A minibinder against 2,3-bisphosphoglycerate-dependent phosphoglycerate mutase

Nonpolar side chains gain from being buried, whereas charged ones pay for leaving water unless they find a partner. This site on 2,3-bisphosphoglycerate-dependent phosphoglycerate mutase posed both problems at once, mixing hydrophobic residues with histidines and charges of either sign.

Target sequence: MKTLLIVRHAKSSWEYPVDDKDRTLKLRGIKDAHLVANHIADKINTPDVIYSSIANRALHTCAIFTRCLNYPFEKVVIKESMYDFGGSGLVETIKSCDDAVDTLMVFGHNHAITAVVNTYGSKLFDNVPTSGAVVIQFETDSWKTINDGSTILKVFPKDLK

Starting binder, 85 residues: MSEDEILDDISAEKLKSLLESFKGSTASVITRKDDDGGTTLYVALISKNEDVSPERVKEKIKSLAPNVIVDVEEDDDFFFVKLVR

Folding the sequences together gives this model.
Amino acid sequence: MKTLLIVRHAKSSWEYPVDDKDRTLKLRGIKDAHLVANHIADKINTPDVIYSSIANRALHTCAIFTRCLNYPFEKVVIKESMYDFGGSGLVETIKSCDDAVDTLMVFGHNHAITAVVNTYGSKLFDNVPTSGAVVIQFETDSWKTINDGSTILKVFPKDLK
Amino acid sequence: MSEDEILDDISAEKLKSLLESFKGSTASVITRKDDDGGTTLYVALISKNEDVSPERVKEKIKSLAPNVIVDVEEDDDFFFVKLVR
Repeated sequence: MKTLLIVRHAKSSWEYPVDDKDRTLKLRGIKDAHLVANHIADKINTPDVIYSSIANRALHTCAIFTRCLNYPFEKVVIKESMYDFGGSGLVETIKSCDDAVDTLMVFGHNHAITAVVNTYGSKLFDNVPTSGAVVIQFETDSWKTINDGSTILKVFPKDLK
Repeated sequence: MSEDEILDDISAEKLKSLLESFKGSTASVITRKDDDGGTTLYVALISKNEDVSPERVKEKIKSLAPNVIVDVEEDDDFFFVKLVR
């Protein structure tokens, strides 16, 4: 059994003239991320491994979640291939995960995330919102062979307000 | 003395110790490594307390590595710190 928790980074700002990777979170984005992270912490066991995109907005969102989950932030693995908007980098990253890992949590970008949850899960979403989290279970022993997963949890900020 | 690079002069362990020299603070440091194991990025979390501020964090890091750019972002119970060159 493999469990994938996939999270879209929190709402970020365009207010400052910085490179895309350096864009910061909006205050509303921070509040939404804390809301979702606290709800997830009540529902799941701590992940075995956490991957994040290198983008500031993904890492900051990840930091919020790791603190709510009591997961040591220094154990987070930054994956360059997760700075991906199309989905192929995200899929490659997930499938390359060590098979000793049963529960993987990843922090990434749309539309890669929406594409992956629609391809591999059992529920279709028009959009995974910022700070949105989706949990998919696969009846397999290998990340390389994931297919036909069951979407068991959806946590979106609007549903918690 | 050769020119020091930010990532050569500051290890994750040294940065963590530096940040934890603020009395009562805990810190976590993460690095981004390339395929050869070289460190390309430092990100740190430091818990808030009365002695910690963005200005004091920047000042302390720059005393060790004056050529580094230090970005500090505030969250509810921690500061999110990014070291760039």

The binder met the site with four strands and their loops. Each step altered the current lead, the best design up to that point, and was compared with it. All structures and outcomes here were predicted by computer, and none was measured.

Step 1. Leu41 to Lys, Asp75 to Asn and Asp77 to Glu together underperformed badly in silico. On strand 2, position 41 traded packing against target Ile54 for a salt bridge with target Asp22, which binder Lys82 lost. In the loop, Asn75 kept a hydrogen bond to target His60 but lost the one to His34, while Glu77 still paired with target Arg67. No single substitution could be blamed.

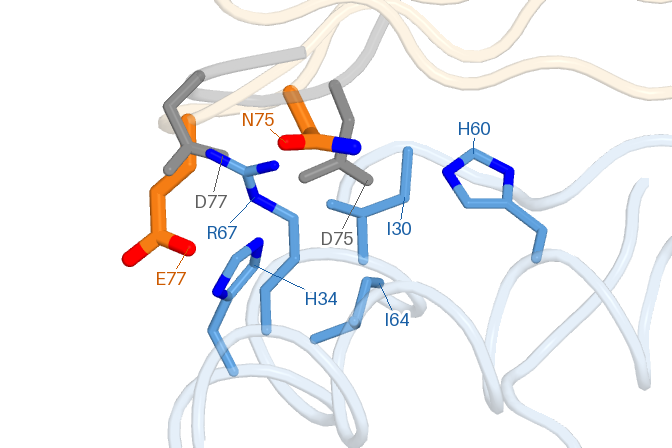
Asp75 to Asn and Asp77 to Glu, with old side chains gray, new ones orange and target residues, including His34, His60 and Arg67, blue. Here and below, any dashes link polar atoms that lie close in one sampled model; the discussion ignores those that don't recur across predictions.

Step 2. Phe78 to Thr was predicted to be strongly deleterious. From the binder's loop, the ring had covered target His60, Ala63, Ile64 and Arg67. Threonine reached only Arg67, probably being too small to bury this helical surface.

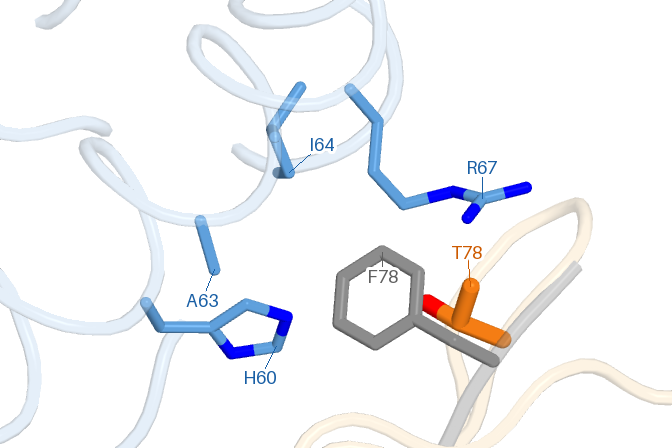
Phe78 to Thr beside target His60, Ala63, Ile64 and Arg67.

Step 3. Phe80 to Leu, on strand 4, outperformed the starting design in silico and became the current lead. Leucine kept the contact with target His60 and gave up Leu59. Binder Ser28, Arg32 and Leu45 gained packing, although Asp77 lost its salt bridge. Perhaps the smaller side chain let the sheet settle more closely.

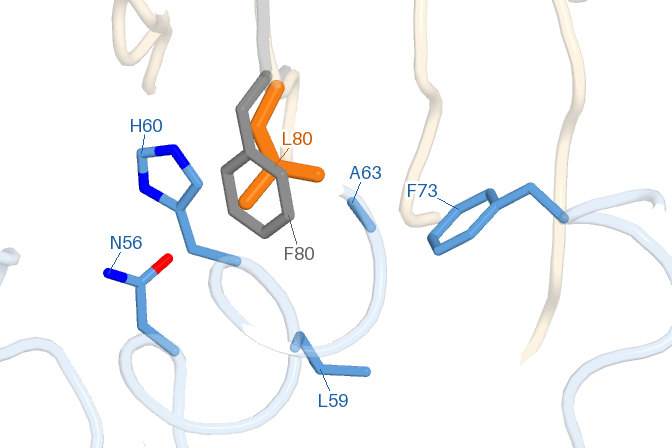
Phe80 to Leu near target Leu59, His60 and Phe73.

Step 4. Combining Ser28 to Asp, Glu73 to Lys and Asp75 to Tyr was predicted to be severely deleterious. The original residues had hydrogen-bonded to target Glu74, to Asn56 and His60, and to His34 and His60, respectively. The variant could not be placed reliably, leaving the cause open.

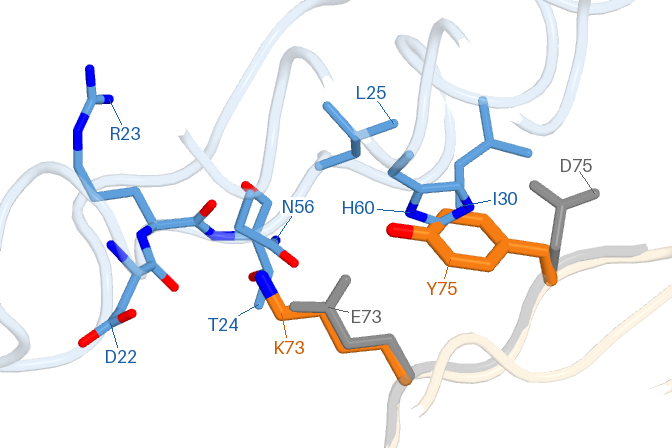
Asp75 to Tyr and Glu73 to Lys, laid onto the earlier pose near target Thr24, Asn56 and His60.

Step 5. With Ile30 to Thr, the binder underperformed heavily in silico. This strand 1 isoleucine had nestled against target Phe73, Glu74, Val76 and Ile78. No dependable pose emerged with threonine, whose smaller, polar side chain presumably suited that largely oily patch poorly.

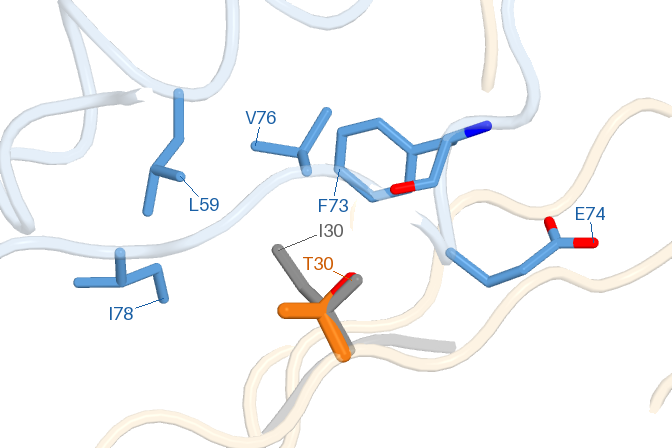
Ile30 to Thr, laid onto the earlier pose beside target Phe73, Val76 and Ile78.

Step 6. Glu73 to Val, on strand 3, was predicted to be deleterious. Glutamate had rested on target Thr24 and hydrogen-bonded to Asn56 and His60. Valine merely grazed Thr24 and His60, suggesting a cost for its short reach.

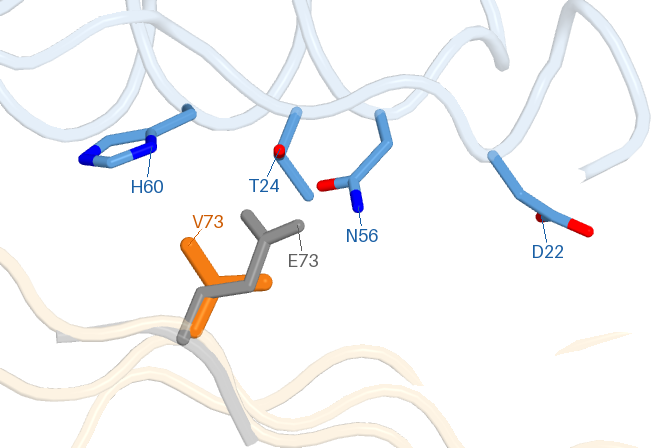
Glu73 to Val near target Thr24, Asn56 and His60.

Step 7. Leu41 to Phe, Glu74 to Lys and Lys82 to Glu jointly underperformed by a wide margin in silico. Binder Leu41 had touched target Ile54, Glu74 had made little contact, and Lys82 had paired with target Asp22. An acid facing Asp22 may have been repelled, but the pose was uncertain and the substitutions inseparable.

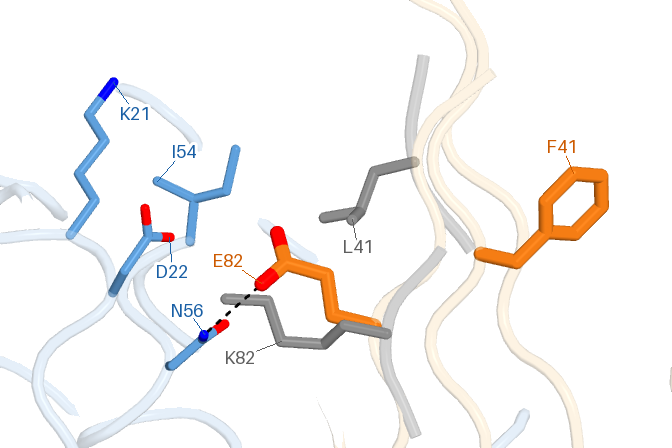
Lys82 to Glu and Leu41 to Phe near target Asp22 and Ile54.

Step 8. Glu73 to Phe was predicted to be neutral, and the current lead stayed. The ring lay against target Thr24 and Asn56. Its packing apparently made up for glutamate's hydrogen bonds, as the shorter valine had not.

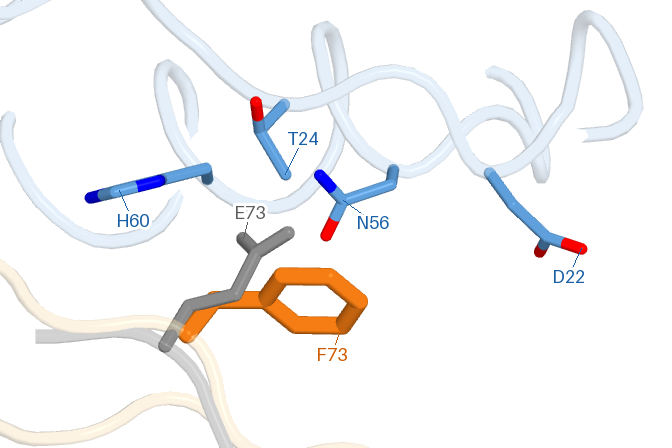
Glu73 to Phe beside target Thr24, Asn56 and His60.

Step 9. The binder underperformed in silico with Glu74 to Leu. Both side chains on strand 3 only brushed target Ile30 and His60, so the contacts offered no explanation.

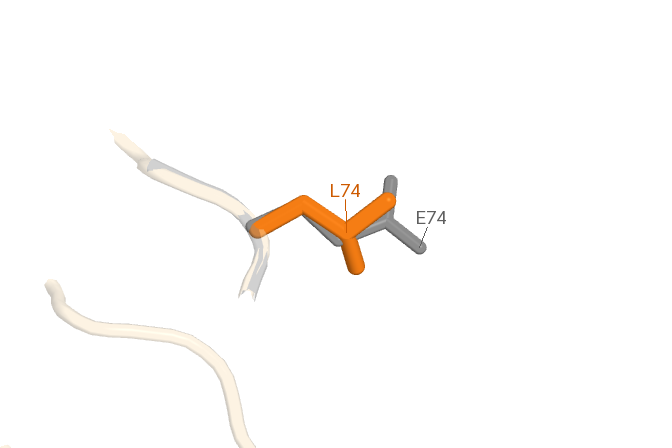
Glu74 to Leu, with no target residue close enough to draw.

Step 10. Leu45 to His, Glu73 to Ser and Asp75 to Pro were together predicted to be highly deleterious. They replaced a leucine lying on target Ala63, Arg67 and Phe73, and two acids bonded to target His60. With no trustworthy pose, the loss could not be apportioned.

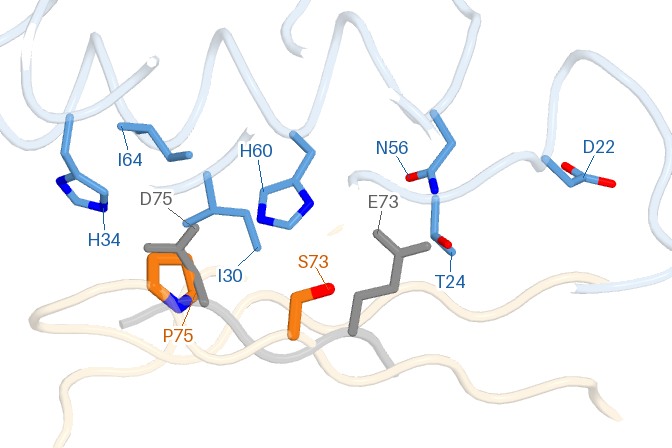
Asp75 to Pro and Glu73 to Ser near target Thr24, His34 and His60.

Step 11. Arg32 to Glu, on strand 1, underperformed sharply in silico. Arginine had packed against target Ile54 and formed a salt bridge with target Glu80, whereas glutamate touched only Ile78. Turning an attractive pair into like charges was the likely cost.

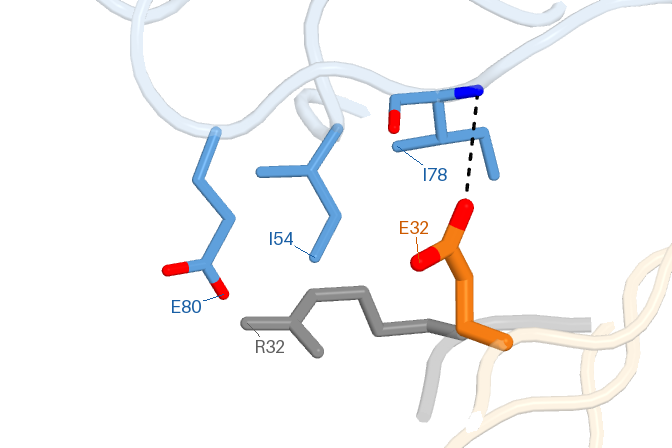
Arg32 to Glu near target Ile54, Ile78 and Glu80.

Step 12. Asp76 to Leu was predicted to be beneficial and was carried forward. The loop aspartate had leaned on target His34 without a salt bridge. Leucine kept that contact and added target Ile30, plausibly a better match for a nonpolar side chain. Binder Lys82 also gained a hydrogen bond to target Asn56.

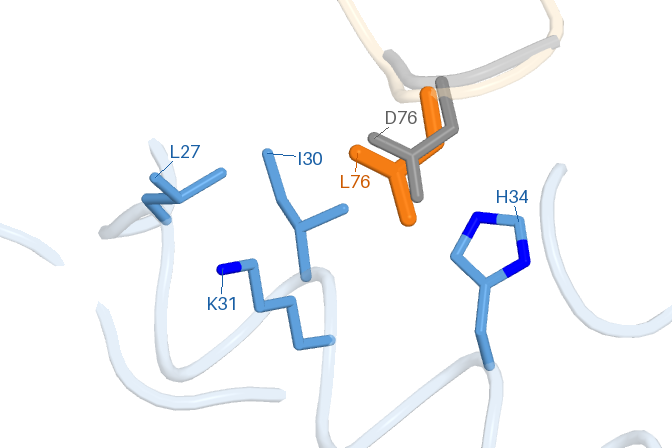
Asp76 to Leu beside target Ile30 and His34.

Step 13. Changing binder Ile30 to Leu was predicted to be neutral and was not retained. Both isomers contacted target Phe73, Glu74, Val76 and Ile78, suggesting that hydrophobic bulk mattered more than branching.

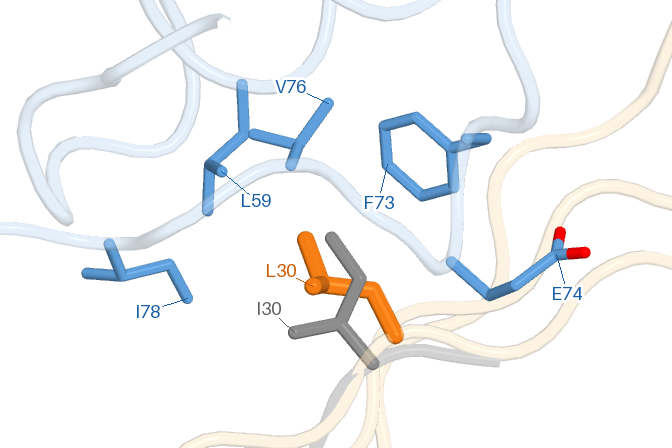
Ile30 to Leu against target Phe73, Val76 and Ile78.

Step 14. Ile30 to Trp, Ala44 to Leu and Leu45 to Trp, made together, greatly underperformed in silico. Trp30 reached target Leu59 and the Val76 backbone but left Glu74. Trp45 lost target Ala63, and Leu44, like alanine, found no lasting partner. Two large rings may have crowded the interface, though neither was tested alone.

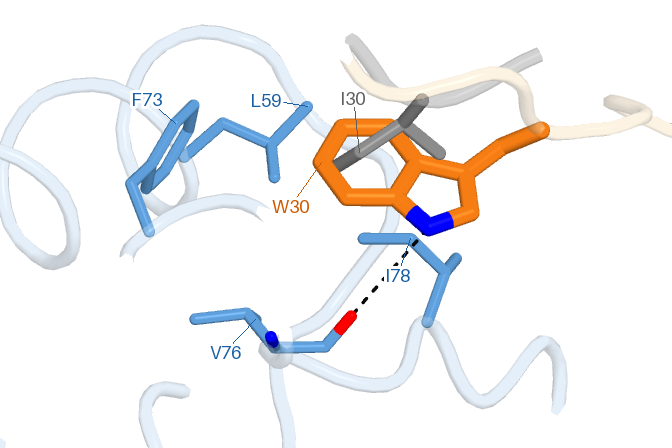
Ile30 to Trp near target Leu59, Phe73 and Val76, with the old binder laid onto the new pose.

Step 15. Ala44 to Arg, Ile46 to Glu and Glu73 to Val outperformed the current lead in silico, and all three were kept. Neither strand 2 position had made steady contact before. Now Arg44 lay along target Ala63, Arg67 and Phe73, hydrogen-bonding to Thr66 and the Ala63 backbone, while Glu46 paired with Arg67. Binder Tyr42 also met target Leu59 and Ile78. Val73 made little contact and had underperformed alone, so the gain probably arose on strand 2, although no variant isolated its source.

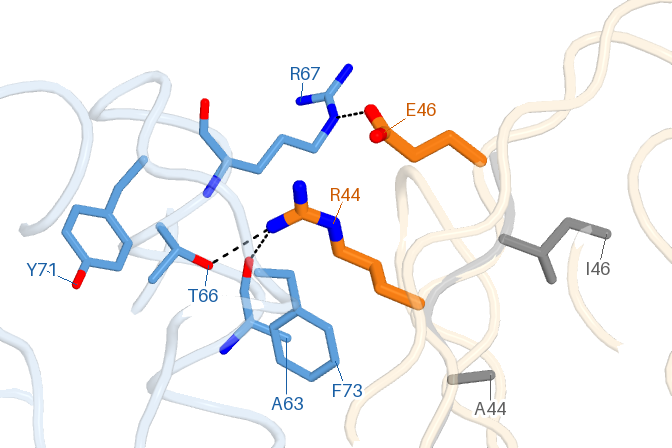
Ala44 to Arg and Ile46 to Glu beside target Ala63, Thr66, Arg67 and Phe73.

Step 16. Glu46 to Asp was predicted to be neutral, so glutamate remained. The shorter acid lost its packing on target Arg67, and binder Arg44 lost its bond to the target backbone. The salt bridge survived, suggesting that charge counted for more than length.

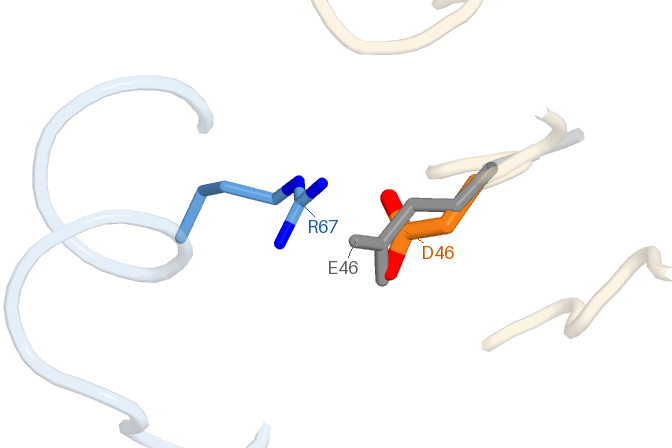
Glu46 to Asp facing target Arg67.

Step 17. Asp75 to Asn, this time alone, was predicted to be strongly deleterious. Aspartate had hydrogen-bonded to both target His34 and His60. Asparagine held His34 and still touched Ile64, but lost His60. As in step 1, the amide bonded to just one histidine, implying that bridging both called for the carboxylate.

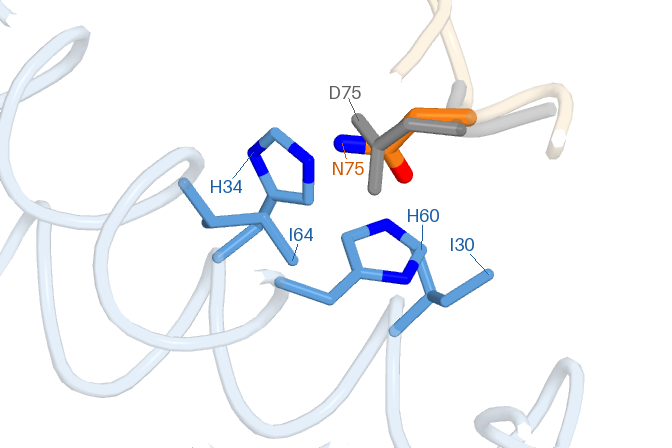
Asp75 to Asn near target His34, His60 and Ile64.

Step 18. Val43 to Trp, on strand 2, underperformed in silico. Either residue scarcely reached target Phe73. Binder Leu80 lost contact with that ring, but it had also done so in the neutral step 16, so the cause remained unclear.

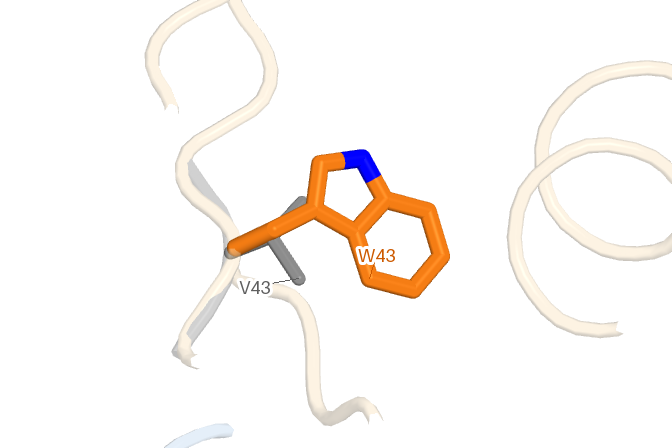
Val43 to Trp, with no target residue close enough to draw.

The best design was that of step 15, carrying Arg44, Glu46, Val73, Leu76 and Leu80. It far outperformed the start in silico, with a confidently predicted interface.

Final sequence: MSEDEILDDISAEKLKSLLESFKGSTASVITRKDDDGGTTLYVRLESKNEDVSPERVKEKIKSLAPNVIVDVVEDLDFFLVKLVR

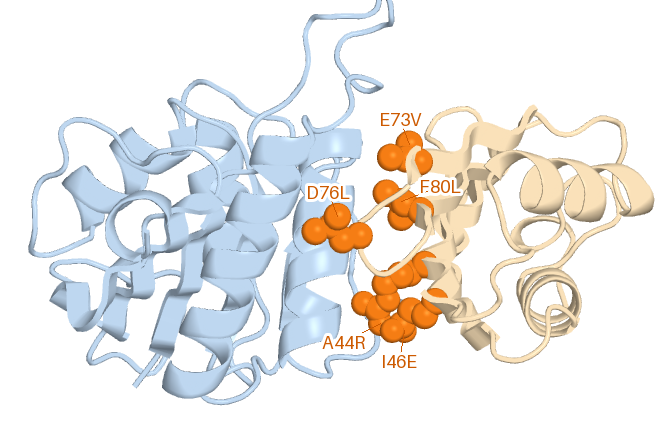
The final complex, with the target pale blue, the binder pale orange and side chains that differ from the start as orange spheres.

What did this target want? The predictions favored Ile or Leu at binder position 30 against the patch around target Phe73, and Phe78 across the helix bearing target His60 and Ile64. They preferred Leu at 76, beside target Ile30 and His34, and Leu over Phe at 80. Among charged binder residues, they favored Asp75 between the two histidines and Arg32 opposite target Glu80. Arg44 along the helix and an acid at 46 facing target Arg67 were favored as part of a group, while Lys82 paired with target Asp22 but was never tested alone.

The predictions argued against threonine at binder positions 30 or 78, an amide at 75 and charge reversal at 32. They also disfavored Leu at 74 and Trp at 43, where added hydrophobic surface found almost nothing on the target to cover.